Editing a helical minibinder against a GntR family regulator

The surface this binder covers is a patchwork of helices and loops, with exposed backbone around several glycines, some hydrophobic side chains and an acidic flank. It belongs to a DNA-binding GntR family transcriptional regulator from Streptomycetaceae, and the binder is a 71-residue miniprotein. All structures here are computed, and every verdict rests on a prediction of the interface, not on a measured affinity.

Target sequence: MIERSPRGTYLQIADALRAEIGGDPQVTNLPSEAELMAAHGVARSTVKRALDVLATEGLIKSQPGVGWSVVGGDTEPPLLDRITGYIEIDQLKIGDPFPSEKVLTERTGASRHTVRRVLAQLEGAGVLEARHGKGRYVRTLPHLHV

Starting binder: SKERRFRNARRRWLLWRRLFREFLKENADLKGTPEYEETYKWYREKEALYFKLMQEAFKFFKAELKRLANQ

Co-folded model of the target and the binder:
């Protein structure tokens, strides 16, 4: 069945919601379906189709009793990603010293053993290199590693 | 795999989104100062970069799924 509203209408709503999510890191929940119907002047089926676009893209999920929320809002990123991120957070360049195990345990709250495992993974992946007696150094940048 | 690239980009987007949110919360009283605005712009740029990379990676992942479904 073809919707009465043009196909582009639900895509415009999805685009607007996507822009809100990407433009404001404090957005954790979307308005209700009823609120979106009122705001955009459209039927519920059009709103549901727009939300389905965003859910399929992995941006939002439905939570029973809550409505639609942004994925990952209540989940801490994996430790590997958090530690790798310090290259960018500290604005390190290739060849710069990487934060020590002590600094990493303080920043992440992770145990020293867990931090060492992550560092070994980054060394094995070629992101960091160990220098005997001198700690670890940046070998590659994360945005080039995708 | 294209799925892995999408998932990796999304994880990086969520990392920078969380860091940006924490910066805004912890530094609300410094809004308008030059140091705040420079840091704000930096977080904005990083989050936006990975958001864009995630959207691009999703397009390639979805296209791959279509190709495999036709085989």
């Amino acid at each position: 069945m073809i919707e009465r509203s043009p196909r582009g209408t639900y895509l415009q709503i999805a685009d607007a919601l996507r822009a809100e999510i990407g433009g404001d890191p404090q957005v954790t929940n979307l308005p209700s379906e009823a609120e979106l119907m009122a705001a955009h002047g459209v039927a519920r089926s059009t709103v549901k189709r727009a939300l389905d676009v965003l859910a399929t893209e992995g941006l939002i999920k439905s939570q029973p009793g809550v409505g639609w929320s942004v994925v990952g809002g209540d989940t801490e990123p994996p430790l590997l990603d958090r530690i790798t991120g310090y290259i960018e957070i500290d604005q390190l360049k290739i060849g710069d010293p990487f934060p020590s195990e002590k600094v990493l345990t303080e920043r992440t709250g992770a145990s020293r053993h867990t931090v060492r495992r992550v560092l070994a993974q980054l060394e094995g992946a070629g992101v960091l290199e160990a220098r005997h007696g001198k700690g670890r150094y940046v070998r590659t940048l994360p945005h080039l590693h995708v | 795999s294209k799925e892995r690239r999408f998932r990796n980009a999304r994880r990086r987007w969520l990392l920078w989104r969380r860091l940006f949110r924490e910066f805004l919360k912890e530094n609300a009283d410094l809004k308008g100062t030059p140091e705040y605005e420079e840091t704000y712009k930096w977080y904005r740029e990083k989050e936006a970069l990975y958001f864009k990379l995630m959207q691009e990676a999703f397009k390639f992942f979805k296209a791959e799924l279509k190709r495999l479904a036709n085989q």

The binder's first helix touches the target loop around Pro25, the stretch from Val71 to Pro77, and the helix bearing Asp81 and Glu88. Its second helix reaches target Gly22, Gly23, Thr56 to Leu59, and Glu88. Each mutant is compared with the parent, the best design up to that point, and all edits are to the binder.

The edit p.Phe51Tyr is likely a setback. Binder Phe51, in the second helix, rests against target Arg18 and Gly22. Tyrosine keeps these contacts, extends to Ile21 and Leu59, and hydrogen bonds to the backbone of target Arg18. The added contacts do not explain the decline, though partly burying a hydroxyl may cost more than its bond returns. Phe51 stays.

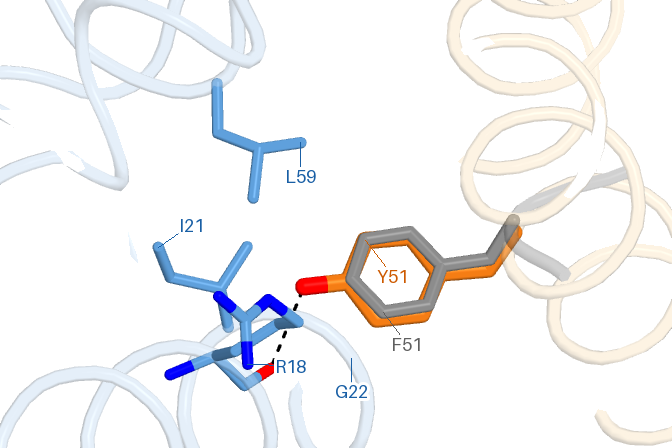
The p.Phe51Tyr site, with the old side chain in gray, the new one in orange and target Arg18, Ile21, Gly22 and Leu59 in blue. Each close-up shows one of several predicted models, with close polar atoms joined by dashes; the text counts only contacts that most of the models share.

Following p.Arg5Glu, the binder is predicted to bind much more weakly. Arg5, early in the first helix, only grazes target Val146, and glutamate finds no stable partner. Elsewhere, binder Arg44 loses its hydrogen bond to the target's Gly22 backbone. These small changes hardly account for so large a drop; the charge reversal may be unwelcome near an acidic surface. The parent is unchanged.

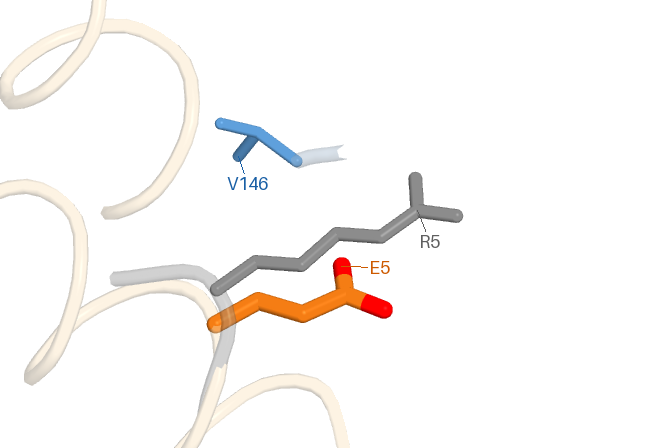
The p.Arg5Glu site beside target Val146.

In our computational screen, p.Arg18Lys + p.Arg21Tyr + p.Phe51Gly is predicted to weaken binding. In the parent, binder Arg18 lies against target Glu76 and Pro77, while Arg21 touches Pro25 and Gln26 and hydrogen bonds to the Pro25 backbone. The mutant docks differently: Lys18 and Gly51 have no lasting contact, and Tyr21 meets target Glu57 instead. The shift cannot be assigned to any one edit, and none is kept.

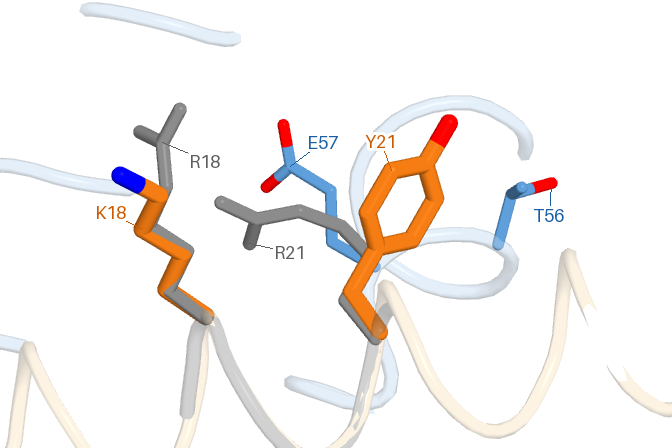
The p.Arg21Tyr and p.Arg18Lys sites near target Thr56 and Glu57, with the old binder laid onto the new pose.

The pair p.Trp16Arg + p.Arg17Leu is likely a major setback. Binder Trp16 normally covers target Glu88 and Ile89, and its neighbor Arg17 hydrogen bonds to the backbone of target Ile21, Asp24 and Val27. The mutant cannot be placed reliably on the target. Leucine has no side-chain donors and arginine lacks tryptophan's broad ring, so either loss could matter. Both edits are dropped.

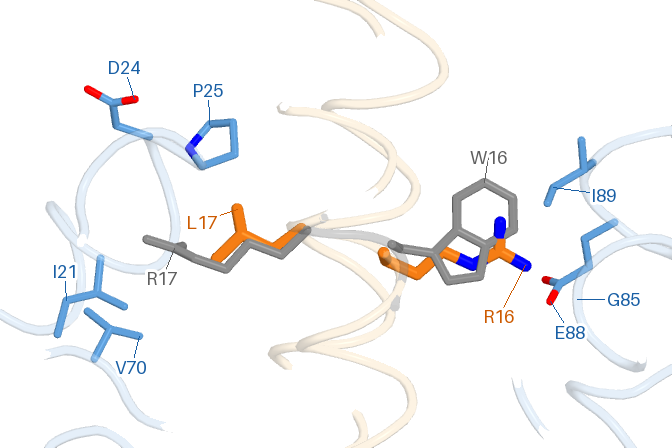
The p.Arg17Leu and p.Trp16Arg sites overlaid on the parent's pose, with target Ile21, Asp24, Pro25, Glu88 and Ile89.

With p.Arg44Tyr + p.Phe58Asn, binding is expected to be far weaker. Both sites are in the second helix, where Arg44 hydrogen bonds to the backbone of target Gly22 and Gly23, and Phe58 leans on target Thr56 and Glu57. No trustworthy arrangement emerges for the mutant. Removing a charged donor and an aromatic face together may loosen this helix, and the parent stands.

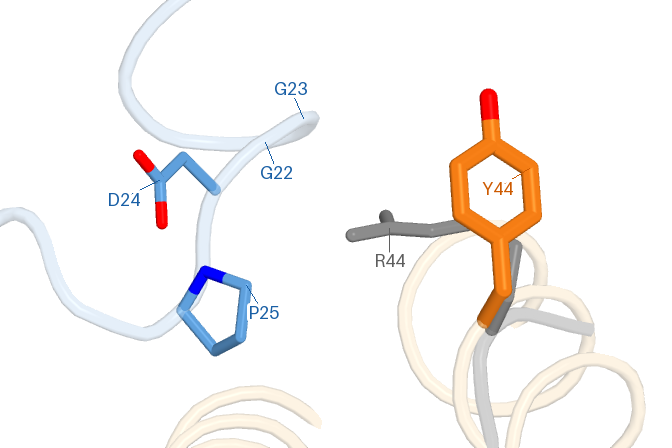
The p.Arg44Tyr site overlaid on the parent's pose, near target Gly22 to Pro25.

The screen predicts that p.Arg17Asn greatly weakens binding. This single edit leaves the model without a dependable docking position. Asparagine can donate hydrogen bonds, but it is neutral and probably too short to reach the target carbonyls at Ile21, Asp24 and Val27 that arginine gathers together. Polarity alone appears insufficient, and binder Arg17 stays.

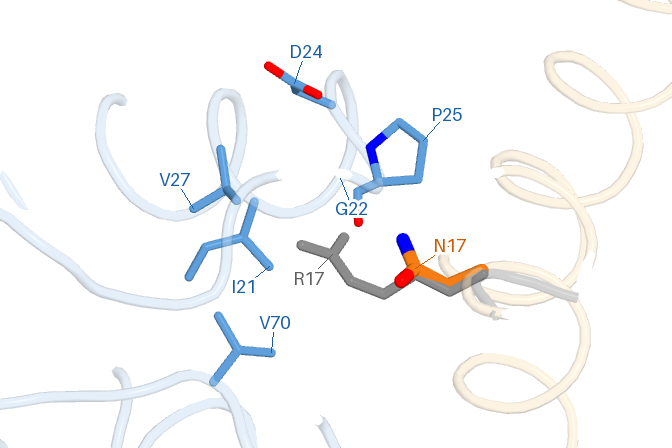
The p.Arg17Asn site overlaid on the parent's pose, among target Ile21, Asp24, Pro25 and Val27.

The combination p.Phe6Asn + p.Lys46Gly is likely a large step backward. Binder Phe6 only brushes target Glu57, whereas Lys46 forms a salt bridge with target Glu88. The mutant's placement is too uncertain to read contacts from. Glycine removes the charge pair and tends to destabilize a helix, a plausible cause, although the change at position 6 may contribute. Neither edit is retained.

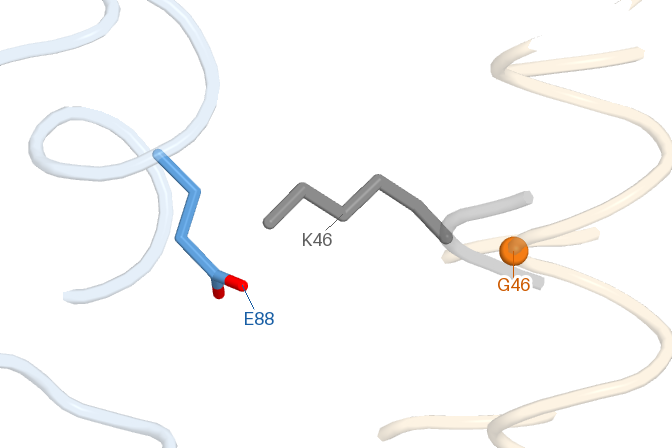
The p.Lys46Gly site overlaid on the parent's pose, opposite target Glu88.

Following p.Leu24Tyr + p.Lys46Glu + p.Tyr50Phe, modelled binding is much weaker. In the parent, binder Leu24 touches target Pro25 and Gln26, while Lys46 and Tyr50 both engage target Glu88, by a salt bridge and a hydrogen bond. Again no convincing complex forms. Glu46 would face a like charge and Phe50 has no hydroxyl to offer, so the Glu88 site may be disrupted, but the bulkier Tyr24 cannot be cleared of blame. The parent remains.

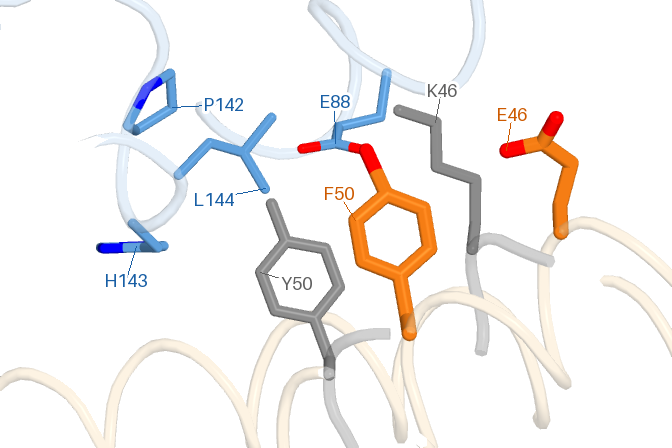
The p.Tyr50Phe and p.Lys46Glu sites with target Glu88, Pro142, His143 and Leu144.

In the screen, p.Leu14Thr + p.Phe20Trp is predicted to strengthen binding. Binder position 14 moves its contact from target Val71 to Gly72. Trp20 keeps phenylalanine's contact with target Pro25 and extends to Gly23, where the lack of a side chain may leave room for a wider ring. Binder Asn8 and Trp13 pick up target Val146 and Val70, and binder Glu47 gains a hydrogen bond to the Gly23 backbone. Meanwhile Arg44 loses its bond to target Gly22, and Arg17 its packing against Ile21. The edits cannot be judged separately, and both enter the new parent.

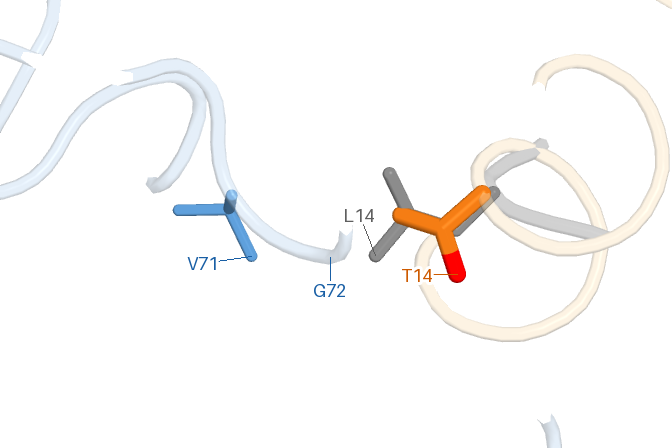
The p.Leu14Thr site beside target Val71 and Gly72.

The set p.Ala9Val + p.Arg21Trp + p.Gln55Gly is likely a severe setback. Binder Ala9 and Gln55 sit at the margins, just reaching target Val146 and Arg18. Binder Arg21 does more, bonding to the target's Pro25 backbone and lying along Gln26 and Thr28. The mutant has no credible docked position. Losing that arginine could be responsible, as could putting valine and glycine, both weaker helix formers, into helices. All are discarded.

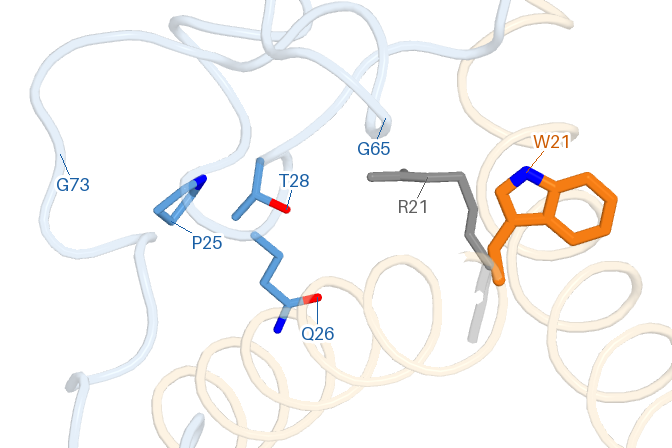
The p.Arg21Trp site with target Pro25, Gln26, Thr28 and Gly73.

After p.Leu15Lys + p.Leu24Val + p.Glu47Asp, the binder is expected to hold the target far more weakly. The parent's Leu15 sits against target Pro77 and Asp81, its Leu24 against Gln26, and its Glu47 bonds to the Gly23 backbone. The model cannot settle on a placement for the mutant. One edit puts a charge on a packing surface and the others shorten side chains, and any of them could weaken the fit. None carries forward.

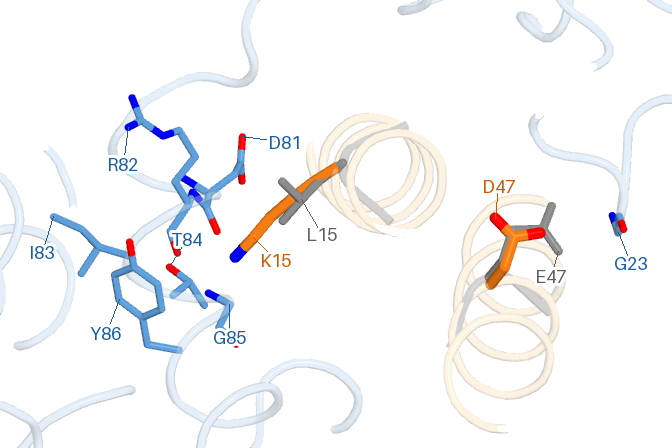
The p.Leu15Lys and p.Glu47Asp sites overlaid on the parent's pose, with target Gly23, Asp81, Arg82 and Gly85.

Our screen predicts that p.Arg17Lys + p.Phe58Tyr sharply weakens binding. Binder Lys17 still bonds to the backbone of target Ile21 and Asp24 but misses Val27, while Tyr58 touches target Thr56 and Glu57 as phenylalanine does. Binder Asn8 and Glu47 also lose their contacts with Val146 and Gly23. Lysine's single amine may be unable to span the loop as arginine's guanidinium group does, although the edits are not tested apart. The parent is kept.

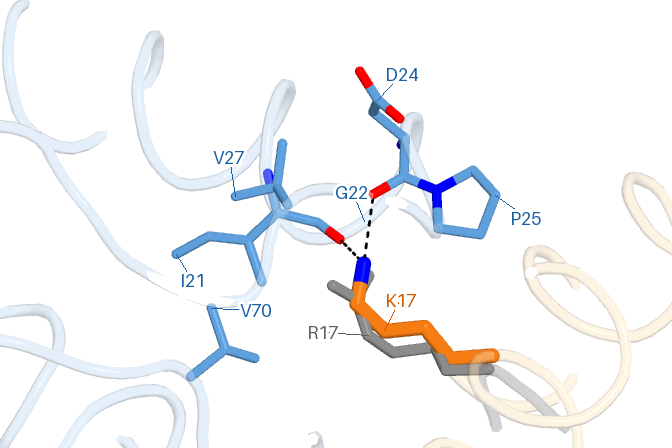
The p.Arg17Lys site among target Ile21, Asp24, Pro25 and Val27.

The edit p.Phe6Trp is likely an improvement. Binder Phe6 only skims target Glu57 and Gly58. Tryptophan lies against Glu57 and hydrogen bonds to its backbone, and binder Arg10 now nestles against target Gly58. The larger ring and its NH donor probably turn a marginal contact into a useful one. Trp6 joins the parent.

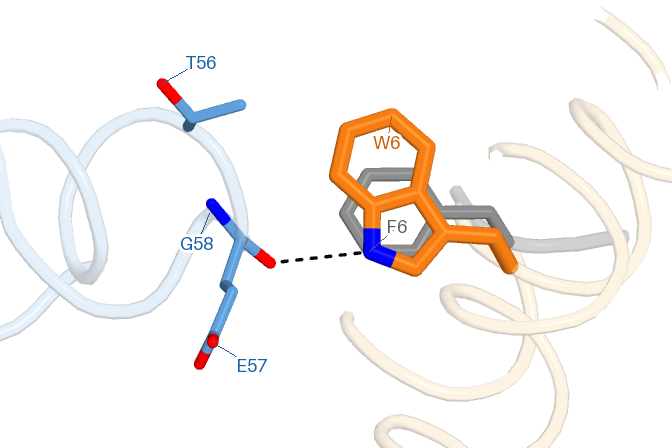
The p.Phe6Trp site beside target Thr56, Glu57 and Gly58.

Following p.Tyr50His + p.Leu53Glu, predicted binding is weaker. In this parent, binder Tyr50 hydrogen bonds to target Glu88 and the His143 backbone, and Leu53 also touches His143. Neither replacement holds a consistent contact. Binder Asn8, Arg11 and Arg12 lose interactions with target Val146, Asp81 and Pro142 as well. A shorter ring and a charge in place of leucine seem to release the target's C-terminal segment. Both edits are set aside.

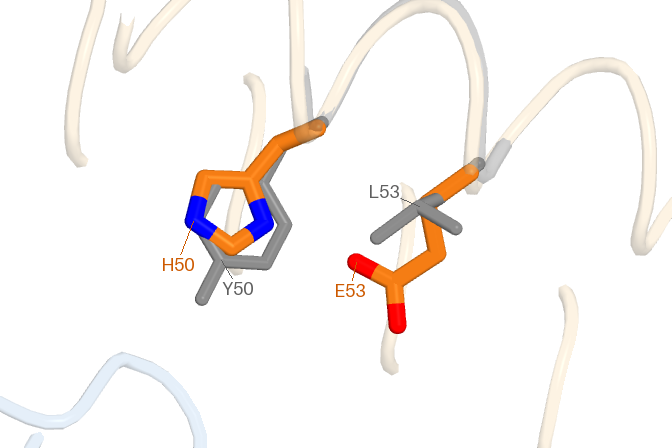
The p.Tyr50His and p.Leu53Glu sites, with the old binder laid onto the new pose and no target residue close enough to draw.

In our computational screen, p.Thr14Leu + p.Trp42Phe + p.Glu47Phe is predicted to strengthen binding. Restored binder Leu14 touches target Val71 but not Gly72, and position 42 shifts from target Glu88 to Ile89. Phe47 gives up glutamate's hydrogen bond and spreads over target Gly22, Gly23 and Pro25, a patch that plausibly suits a flat ring, while Trp20 withdraws from Gly23. Binder Arg17 trades its bonds to the Ile21 and Asp24 backbone for bonds to the Pro25 backbone and Thr28, and Leu15 gains target Arg82. The gain belongs to the set as a whole, which makes the new parent.

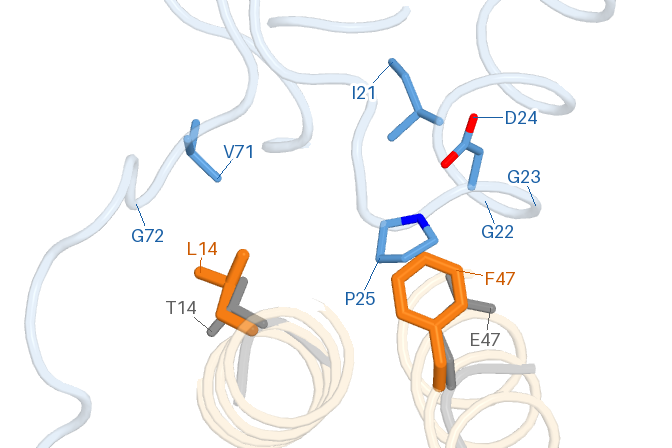
The p.Glu47Phe and p.Thr14Leu sites with target Gly22, Gly23, Pro25, Val71 and Gly72.

The edit p.Arg17Phe is likely a major setback. Binder Arg17 now hydrogen bonds to target Thr28 and the backbone of Pro25, Val27 and Gly73. Phenylalanine fits against Pro25, Val70, Gly72 and Gly73 but makes none of those bonds. Binder Arg21 gains a bond to Gly73 while losing one to Thr28, and binder Arg18 lets go of the target's Asp74 backbone. Filling the space apparently cannot replace the polar network, so Arg17 stays.

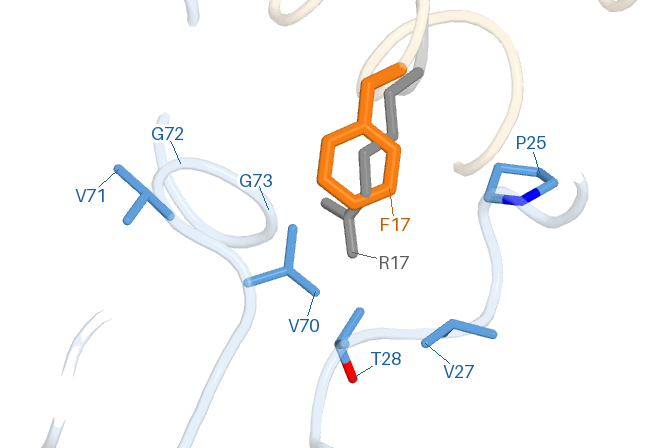
The p.Arg17Phe site between target Pro25, Val27, Thr28 and Val70 to Gly73.

With p.Arg10Gln + p.Arg11Ile + p.Leu15Met, the binder is predicted to bind about as strongly as before. Binder Gln10 preserves the bond to the target's Gly58 backbone, and Met15 covers Pro77, Asp81 and Arg82 as leucine does. Ile11 touches target Pro78 and Asp81 but gives up the salt bridge. Binder Arg12 takes over that pairing with Asp81, which may compensate, and Arg21 adds a bond to target Gln26. With no clear gain, the parent stands.

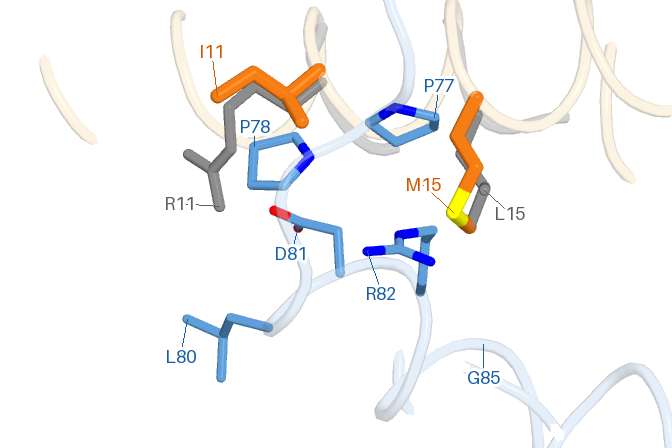
The p.Leu15Met and p.Arg11Ile sites with target Pro77, Pro78, Asp81 and Arg82.

The screen predicts much weaker binding for p.Arg17Phe + p.Arg21Glu. Besides removing the Arg17 network, this mutant loses binder Arg21, which bonds to target Pro25 and Thr28 and forms a salt bridge with Asp74. No reliable complex is found. Phe17 alone still docks, so the charge reversal near Asp74 probably adds to the damage. Neither edit is kept.

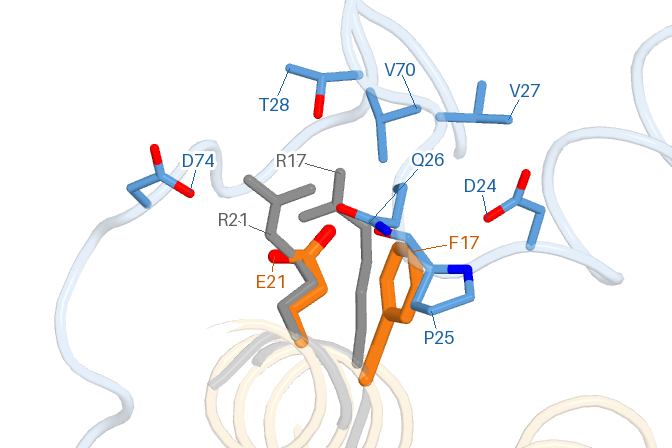
The p.Arg17Phe and p.Arg21Glu sites overlaid on the parent's pose, with target Pro25, Val27, Thr28 and Asp74.

The edit p.Phe47Arg is likely a large setback. Binder Arg47 touches target Gly22 and bonds to its backbone, but leaves Gly23 and Pro25, which the ring covers. Binder Arg17 and Arg21 both lose their bonds to target Thr28, and binder Arg18 its bond to Asp74. New contacts, including Trp16 with target Gly85 and Arg17 with the Ile21 backbone, do not make up for this. The ring may steady the loop that the arginines grip, and Phe47 stays.

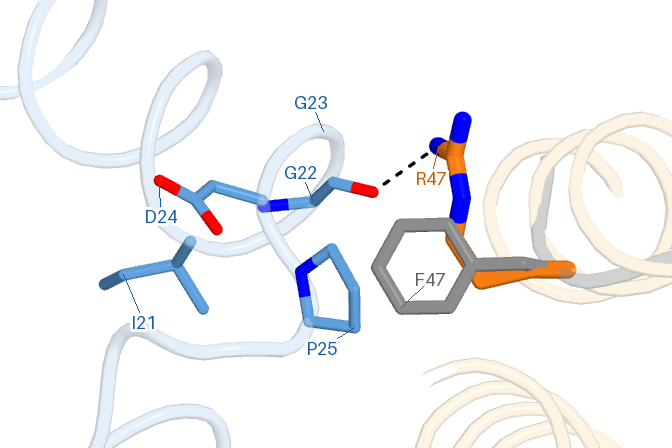
The p.Phe47Arg site beside target Ile21 to Pro25.

The best design overall is the parent produced by p.Thr14Leu + p.Trp42Phe + p.Glu47Phe. It differs from the start by p.Phe6Trp + p.Phe20Trp + p.Trp42Phe + p.Glu47Phe. Its modelled interface is confident, and it is predicted to bind far better than the starting design.

Final binder: SKERRWRNARRRWLLWRRLWREFLKENADLKGTPEYEETYKFYREKFALYFKLMQEAFKFFKAELKRLANQ

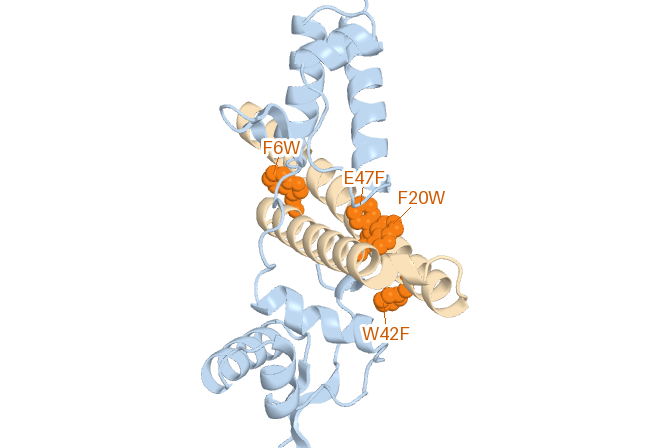
The whole final complex, with the target in pale blue, the binder in pale orange and side chains that differ from the start as orange spheres.

For this target, the predictions most clearly favor arginine at binder position 17, donating hydrogen bonds to the loops around target Pro25 and Gly73. Asparagine and phenylalanine each fare much worse alone, as do lysine and leucine alongside other edits. Arg21 supports the same site and pairs with target Asp74. Aromatic rings are favored around it: Phe47 over target Gly22, Gly23 and Pro25, and, on less direct evidence, Trp20 against Pro25. Tryptophan at binder position 6 suits target Glu57, while position 51 does better with phenylalanine than tyrosine.

On the other flank, the predictions favor keeping binder Trp16, Lys46 and Tyr50 around target Glu88, and Leu53 against His143, although these are only changed in combinations. Binder positions 10, 11 and 15 tolerate a joint exchange that preserves most of their contacts, and position 14 appears in improved designs as either leucine or threonine. The changes to avoid are swapping the binder's positive charges at 5, 21 or 46 for glutamate, putting glycine into its helices, and trading the ring at 47 for arginine, with only the edits at 5 and 47 tested alone.